# Tuning a minibinder against a DUF7716 domain

The target is a DUF7716 domain-containing protein from Eubacteriales.

Target sequence: MGKVEWRKPYKISELIEIVTKDYWVLNEPDIHGKHLCPDTGIFDLQLYTRKFEEEIYEDLVCYLEDYPEITDDDEEVFPEFVAEEGLVLLYSGENFEAVISGAFDQKLNPSMKEFIDSLNYYRDNDSYLDLE

Starting binder: SQKEREIRHIIELLQRIAFYSGDRPLTEEEIEDIEDILEKFSEGDLKRLIKKLQRMLRKLRKR

Here is the predicted structure of the unmutated complex.
Amino acid sequence: MGKVEWRKPYKISELIEIVTKDYWVLNEPDIHGKHLCPDTGIFDLQLYTRKFEEEIYEDLVCYLEDYPEITDDDEEVFPEFVAEEGLVLLYSGENFEAVISGAFDQKLNPSMKEFIDSLNYYRDNDSYLDLE
Amino acid sequence: SQKEREIRHIIELLQRIAFYSGDRPLTEEEIEDIEDILEKFSEGDLKRLIKKLQRMLRKLRKR
Repeated sequence: MGKVEWRKPYKISELIEIVTKDYWVLNEPDIHGKHLCPDTGIFDLQLYTRKFEEEIYEDLVCYLEDYPEITDDDEEVFPEFVAEEGLVLLYSGENFEAVISGAFDQKLNPSMKEFIDSLNYYRDNDSYLDLE
Repeated sequence: SQKEREIRHIIELLQRIAFYSGDRPLTEEEIEDIEDILEKFSEGDLKRLIKKLQRMLRKLRKR
């Protein structure tokens, strides 16, 4: 999988696959680098949705766009795409990758459900879900 | 463990901060030393450090 594209619609499942695909290639079972993070481009962006979502699910559509600018008054100014499309923040790309990586460190092949559960848990609890 | 995941998160943040600050990447030895130090922190302290580093990174990496 290549790097993500800005301002395009992605399903959450597609972004998870992008992260896990690159992660698996870089961290083959016999060469485990717990400190390695795939360079997908997601880390440097944020995930935005068209409306506030209480729960993340596989088919949820989101858009990737830059972090807000911080003004001299310490106020956040979101990118024009976010404002013009009426988008709301779902997840920082940094946290998204950290959560997926954390799930992958617990099991070789977490299920899509386990990834989604991990994302929701972290969003709700500021802690990582322990997988079975 | 939670601590292992939190420590990895911190290491990644530190590498990105170094990059956007114009510093060289952390060496493998430096990473191991930092991990040893971080193992002594509580989970609460690690979480606070993550948030502080995330804030710092946001300010550094504007495009």

All structures and binding effects here are computed predictions, not measurements.

## Round 1: Gln2→Leu

Binder Gln2, in helix 1, rests against target Tyr128 and hydrogen-bonds to its backbone. Leucine is predicted to be deleterious, so the starting binder remains the working design. The variant cannot be placed reliably, perhaps because leucine's side chain cannot make that hydrogen bond.

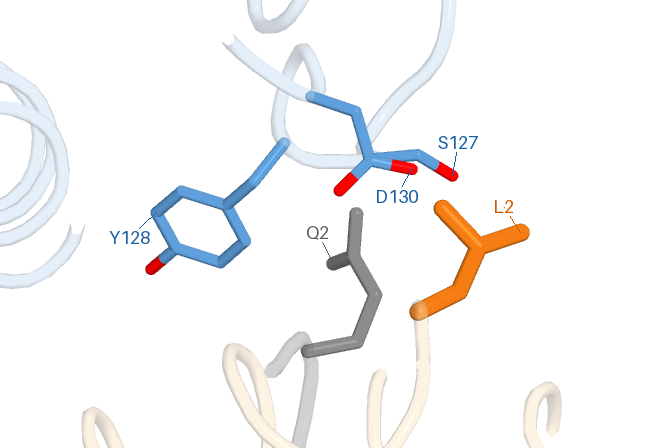
Gln2→Leu near target Ser127, Tyr128 and Asp130, with the old side chain gray, the new one orange and target residues blue. Dashes in these pictures mark polar contacts in a single prediction; a bond that most other predictions lack is treated as absent in the text.

## Round 2: His9→Phe

Binder His9, in helix 1, hydrogen-bonds to target Glu94 and Tyr128 and touches Ala98. Predicted affinity increases greatly, and the mutation is kept. Phe9 gives up the hydrogen bonds and lies against target Phe43, Glu94 and Ala98, while binder Leu13 also reaches Phe43. This patch apparently rewards nonpolar packing more than polar pairing.

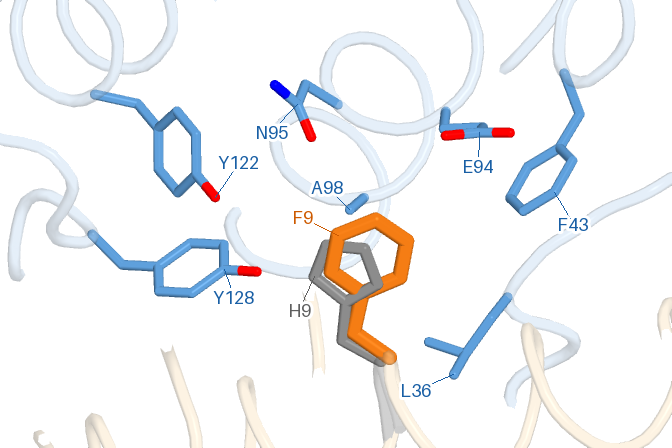
His9→Phe among target Phe43, Glu94, Ala98 and Tyr128.

## Round 3: Arg8→Lys and Arg58→Gln

Binder Arg8 (helix 1) only grazes target Asp105, while Arg58 (helix 3) touches target Tyr67 and forms a salt bridge with Glu94. The pair ranks higher and enters the working design. Lys8 bridges to target Asp105 and hydrogen-bonds to Ser101. Gln58 meets target Tyr67 and Ile70 and hydrogen-bonds to Glu76 and the Pro68 backbone. Binder Arg55 also pairs with Glu76. Either mutation could account for the gain.

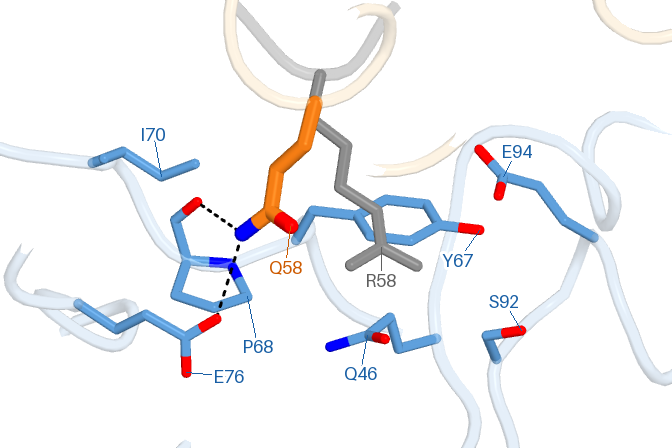
Arg58→Gln near target Tyr67, Pro68, Ile70 and Glu76.

## Round 4: Phe9→Ile and Arg61→His

Binder Phe9 sits against target Phe43, Glu94 and Ala98. Binder Arg61, in helix 3, bridges to target Asp44 and Glu94, touches Tyr67 and hydrogen-bonds to the Phe43 backbone. The calculation strongly disfavors the pair, which is dropped. No dependable pose emerges; losing the ring, the charge or both may be responsible.

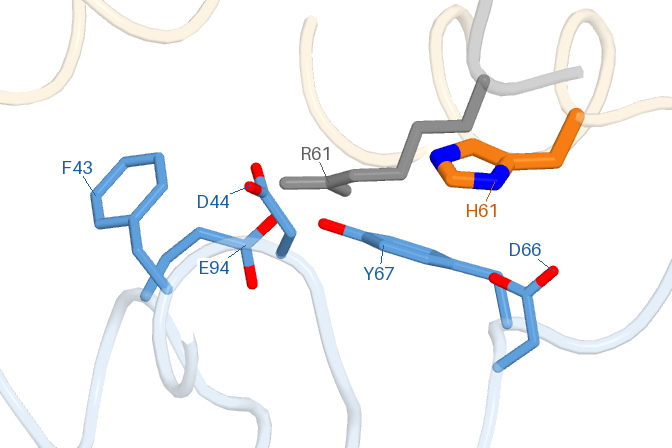
Arg61→His near target Phe43, Asp44, Tyr67 and Glu94.

## Round 5: Phe9→Arg and Glu12→His

Binder Phe9 covers the patch around target Phe43, while Glu12, a turn further along, just brushes target Cys37. The predicted effect is strongly negative, and neither mutation is kept. Arg9 bridges to target Glu94 and hydrogen-bonds to Asn95, Tyr122 and Tyr128, but leaves Phe43, which His12 now touches. The new polar bonds may not repay the cost of burying a charge, though His12 could share the blame.

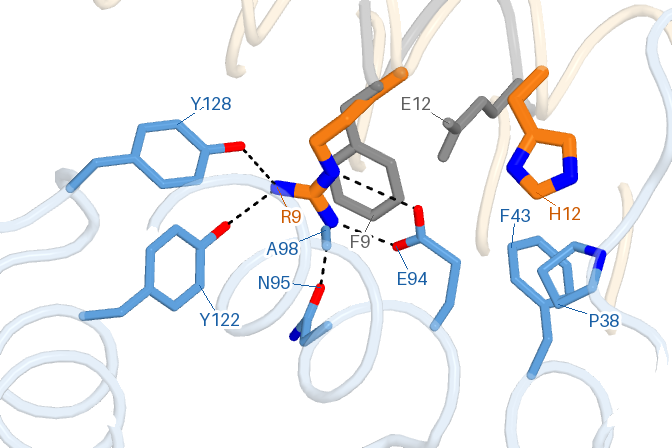
Phe9→Arg and Glu12→His near target Phe43, Glu94, Asn95, Tyr122 and Tyr128.

## Round 6: Arg5→Pro and Arg16→Asp

In helix 1, binder Arg5 touches target Gly102, Gln106 and Tyr128 and bridges to Asp130. Binder Arg16 touches target Cys37 and Phe43 and bridges to Asp44. The variant ranks far lower and is discarded. Its placement is uncertain, but both changes are suspect: proline disrupts helices, and aspartate would repel Asp44.

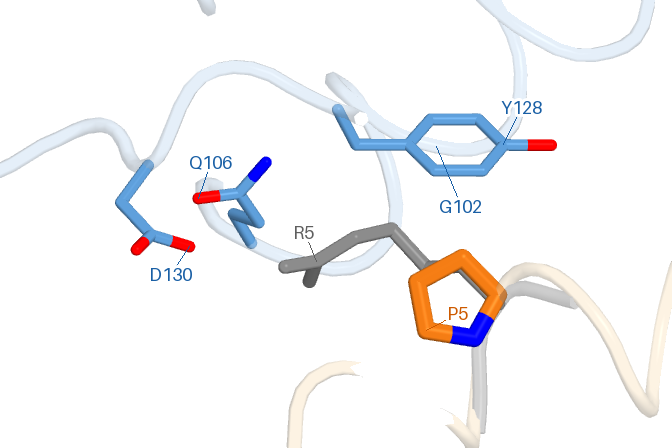
Arg5→Pro overlaid on the working design's pose, near target Gly102, Gln106, Tyr128 and Asp130.

## Round 7: Glu28→Gln

Binder Glu28, in helix 2, has no lasting contact with the target. The mutation is predicted to be neutral and is not adopted. Gln28 also stays clear, which probably explains the indifference, although binder Tyr20 loses a hydrogen bond to target Asp44.

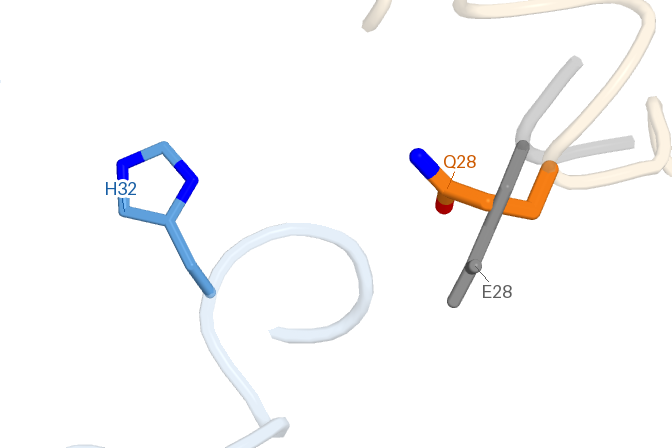
Glu28→Gln with target His32.

## Round 8: Gln2→Met and Lys51→Tyr

Binder Gln2 holds the target Tyr128 backbone, and Lys51, in helix 3, bridges to target Asp126. Predicted affinity decreases sharply, so the working design stands. The model finds no trustworthy arrangement. Each mutation removes a polar anchor, and their effects cannot be separated.

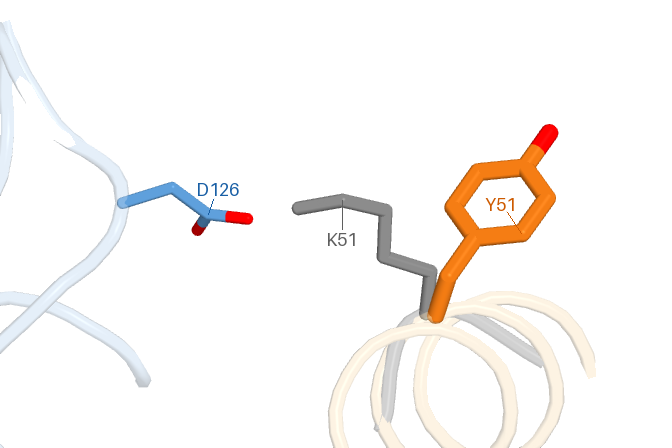
Lys51→Tyr overlaid on the working design's pose, beside target Asp126.

## Round 9: Phe9→Leu

Binder Phe9 contacts target Phe43, Glu94 and Ala98. Leucine alone is disfavored by the calculation, and phenylalanine stays. Leu9 still meets Phe43 and Ala98 but misses Glu94, and binder Lys8 loses its bond to target Ser101. Being hydrophobic seems insufficient here; the broad, flat ring probably fills the site better.

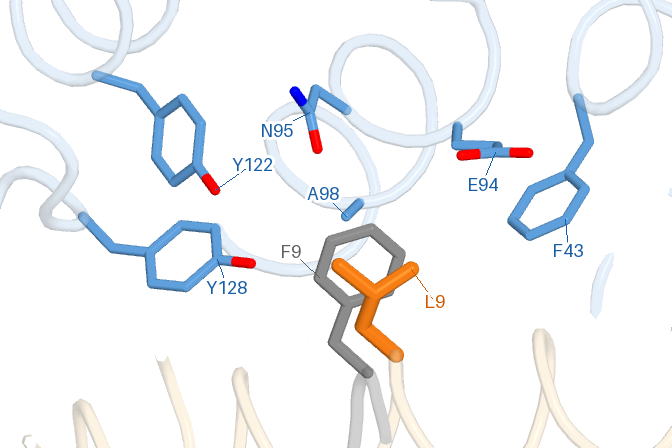
Phe9→Leu among target Phe43, Glu94 and Ala98.

## Round 10: Arg5→Tyr

Binder Arg5 lies along target Gly102, Gln106 and Tyr128 and pairs with Asp130. The mutation is predicted to be beneficial and is carried forward. Tyr5 rests on target Asp105, Gln106 and Tyr128. Ring packing appears to outweigh the lost salt bridge, which may be worth little if exposed to water.

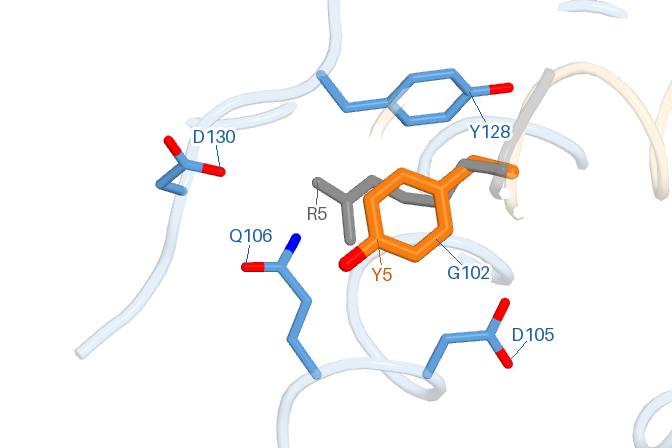
Arg5→Tyr near target Asp105, Gln106, Tyr128 and Asp130.

## Round 11: Glu32→Tyr and Lys47→Met

Binder Glu32 (helix 2) makes no persistent target contact, while Lys47 (helix 3) hydrogen-bonds to target Ser127 and the Asp126 backbone. Predicted affinity is essentially unchanged, and the pair is set aside. Tyr32 remains off the interface, and Met47 leans on target Tyr122 and Asp126, perhaps an even trade of hydrogen bonds for packing.

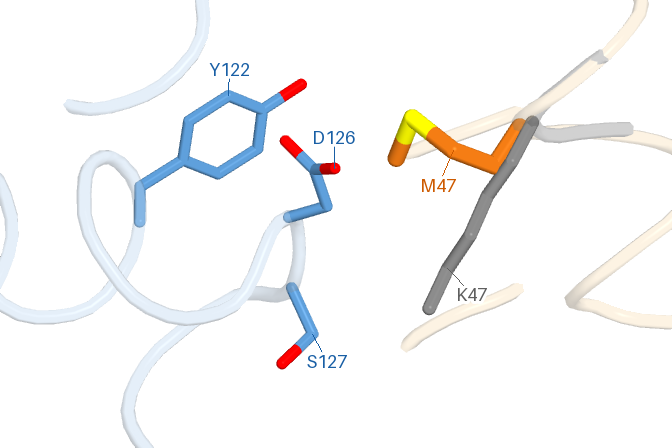
Lys47→Met near target Tyr122, Asp126 and Ser127.

## Round 12: Glu12→Tyr and Arg61→Gln

Binder Glu12 now touches target Leu36 and Phe43, and binder Arg61 bridges to target Asp44 and Glu94. The pair is predicted to be highly deleterious and is rejected. With no reliable pose, the cause is unclear: glutamine cannot form salt bridges, and tyrosine may crowd its site.

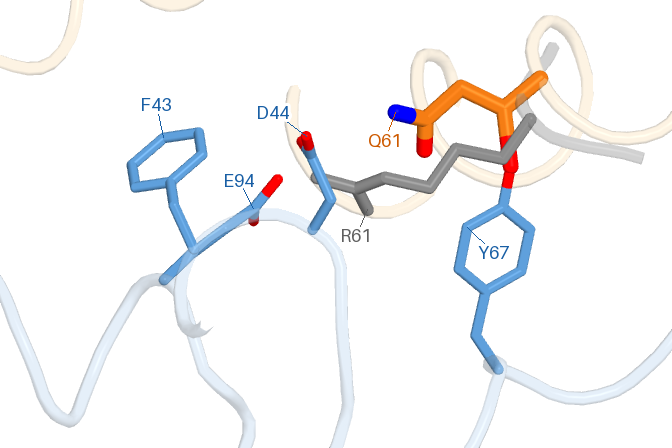
Arg61→Gln near target Phe43, Asp44, Tyr67 and Glu94.

## Round 13: Lys47→Tyr

Binder Lys47 hydrogen-bonds to target Ser127 and the Asp126 backbone. Tyrosine ranks about the same, and lysine is retained. Tyr47 touches and hydrogen-bonds to Asp126, while binder Lys51 loses its bridge to that residue. The gain and losses may cancel.

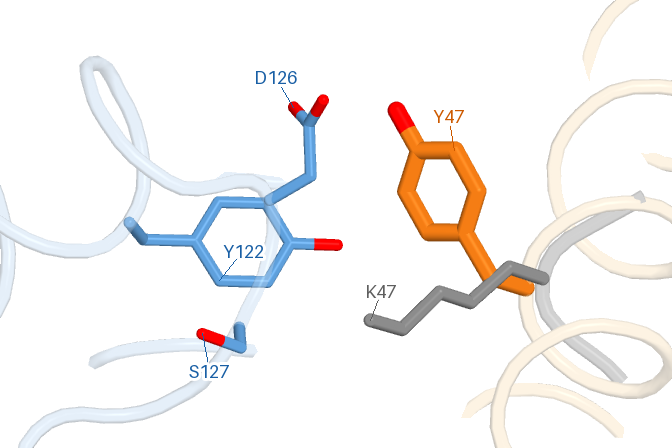
Lys47→Tyr near target Tyr122, Asp126 and Ser127.

## Round 14: Glu35→Arg

Binder Glu35, in helix 2, has no stable target partner in the working design. The predicted effect is negligible, and the mutation is left out. Arg35 merely skims target Lys34, probably too little contact for the charge reversal to matter.

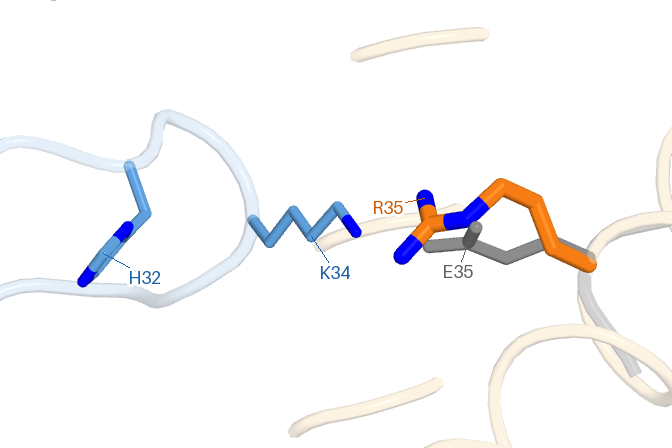
Glu35→Arg near target His32 and Lys34.

## Round 15: Glu12→Val and Gln58→Ile

Binder Glu12 lies against target Leu36 and Phe43. Binder Gln58 touches target Tyr67 and Ile70 and hydrogen-bonds to Glu76 and the Pro68 backbone. The calculation favors the pair, and both join the working design. Val12 nestles against target Lys34, His35, Leu36 and Phe43, and Ile58 against Tyr67, Pro68 and Ile70. Both surfaces are largely nonpolar and plausibly suit branched hydrocarbon side chains, though neither mutation is tested alone.

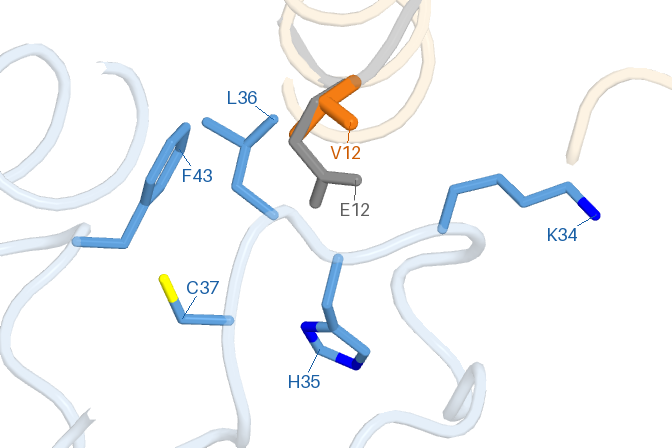
Glu12→Val near target Lys34, His35, Leu36 and Phe43.

## Round 16: Gln2→Phe

Binder Gln2 still touches target Tyr128 and bonds to its backbone. With phenylalanine the design ranks much lower, so glutamine stays. The binding mode becomes uncertain. Like leucine and methionine, phenylalanine lacks the side-chain amide, suggesting that the hydrogen bond matters more than added nonpolar surface.

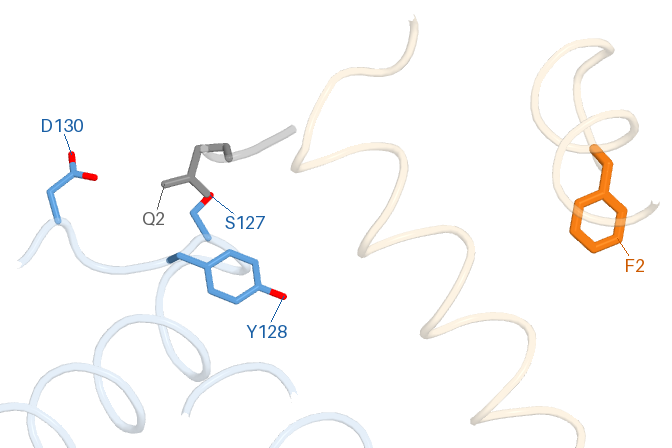
Gln2→Phe overlaid on the working design's pose, near target Ser127, Tyr128 and Asp130.

## Round 17: Arg61→Val

Binder Arg61 lies on target Tyr67 and bridges to Asp44 and Glu94. Predicted affinity decreases steeply, and arginine is kept. Val61 retains only Tyr67, and binder Tyr20 moves onto Asp44 without making up the loss. This single mutation suggests that the acidic pair needs a long, positive side chain, consistent with rounds 4 and 12.

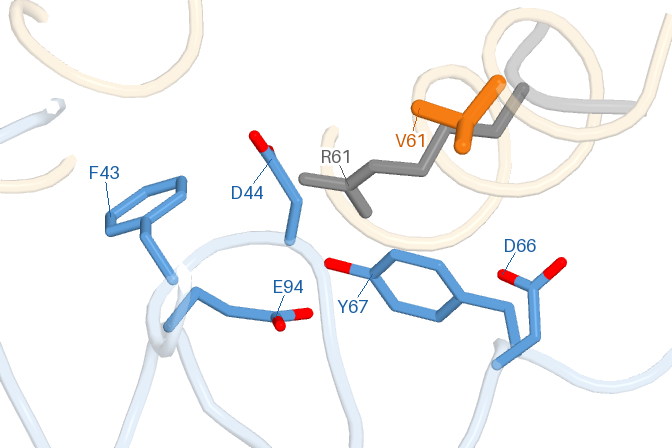
Arg61→Val near target Asp44, Tyr67 and Glu94.

## Round 18: Lys8→Val and Lys51→Tyr

Binder Lys8 touches target Leu36, hydrogen-bonds to Ser101 and bridges to Asp105, while binder Lys51 pairs with target Asp126. The combination is heavily disfavored by the calculation and is not retained. Neither new residue keeps hold of the target, although binder Lys47 takes over the Asp126 bridge. Losing the lysines' contacts is the likely cost, in unknown proportions.

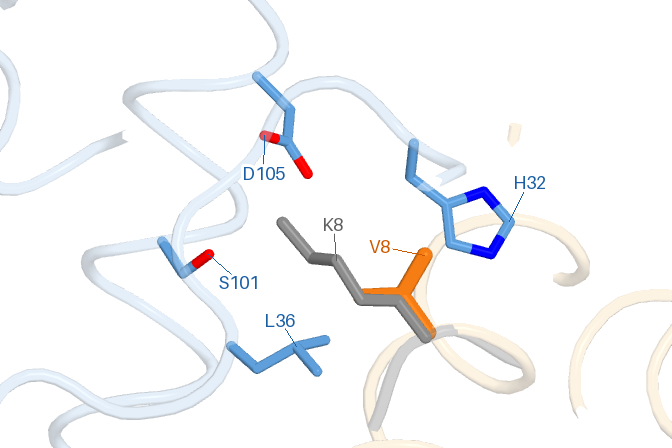
Lys8→Val near target Leu36, Ser101 and Asp105.

## Round 19: Lys51→Glu and Gln54→His

In helix 3, binder Lys51 bridges to target Asp126, and Gln54 hydrogen-bonds to target Glu94 and Asn95. The predicted effect is large and negative, leaving the working design unchanged. No convincing pose is found. Glutamate would repel Asp126, and histidine may not reproduce glutamine's bonding geometry.

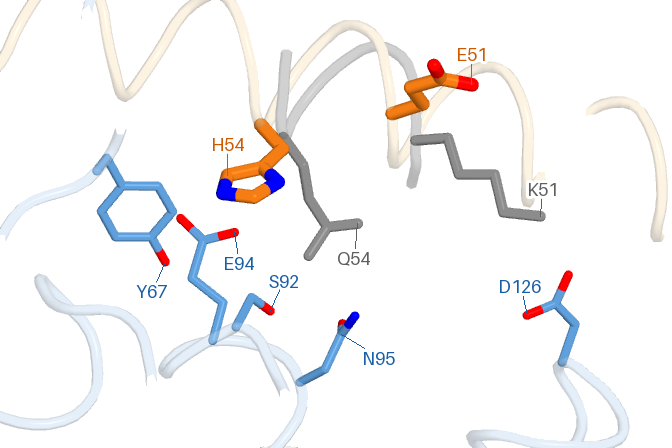
Lys51→Glu and Gln54→His near target Glu94, Asn95 and Asp126.

## The final design

The best design is the one from round 15. Relative to the start it carries Arg5→Tyr, Arg8→Lys, His9→Phe, Glu12→Val and Arg58→Ile. It ranks far higher than the starting binder, and its interface is predicted with confidence.

Final binder: SQKEYEIKFIIVLLQRIAFYSGDRPLTEEEIEDIEDILEKFSEGDLKRLIKKLQRMLIKLRKR

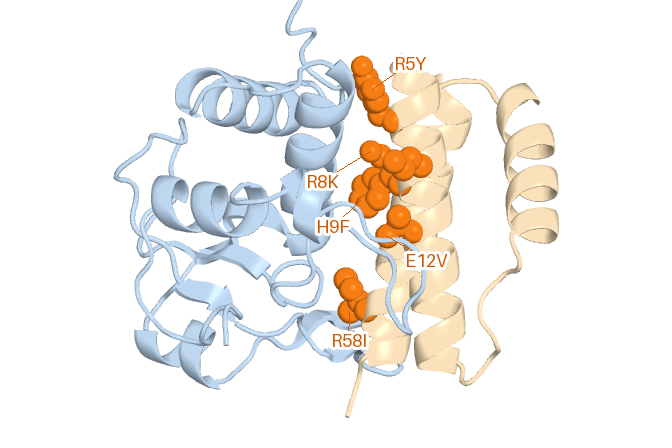
The final complex, with the target pale blue, the binder pale orange and side chains that differ from the start as orange spheres.

## What this target wants

The predictions favor nonpolar packing supported by charged and polar anchors on binder helices 1 and 3. The clearest packing preferences are aromatic: Phe9 against target Leu36, Phe43, Glu94 and Ala98, and Tyr5 against target Gln106 and Tyr128. Binder Val12, near target Leu36 and Phe43, and Ile58, on target Tyr67, Pro68 and Ile70, are favored as a pair.

Among the anchors, single mutations support binder Arg61 at target Asp44 and Glu94, and binder Gln2 at the target Tyr128 backbone. Paired mutations give weaker support for keeping binder Lys8, Arg16 and Lys51 opposite target Asp105, Asp44 and Asp126, respectively, and binder Gln54 opposite target Glu94 and Asn95. Binder position 47 tolerates lysine, methionine or tyrosine, and the helix 2 mutations tried make little predicted difference.

The calculations argue against hydrophobic residues at binder position 2, losing the ring at 9 and removing the charge at 61. Less directly, they warn against proline in helix 1 and acidic side chains facing the target's aspartates.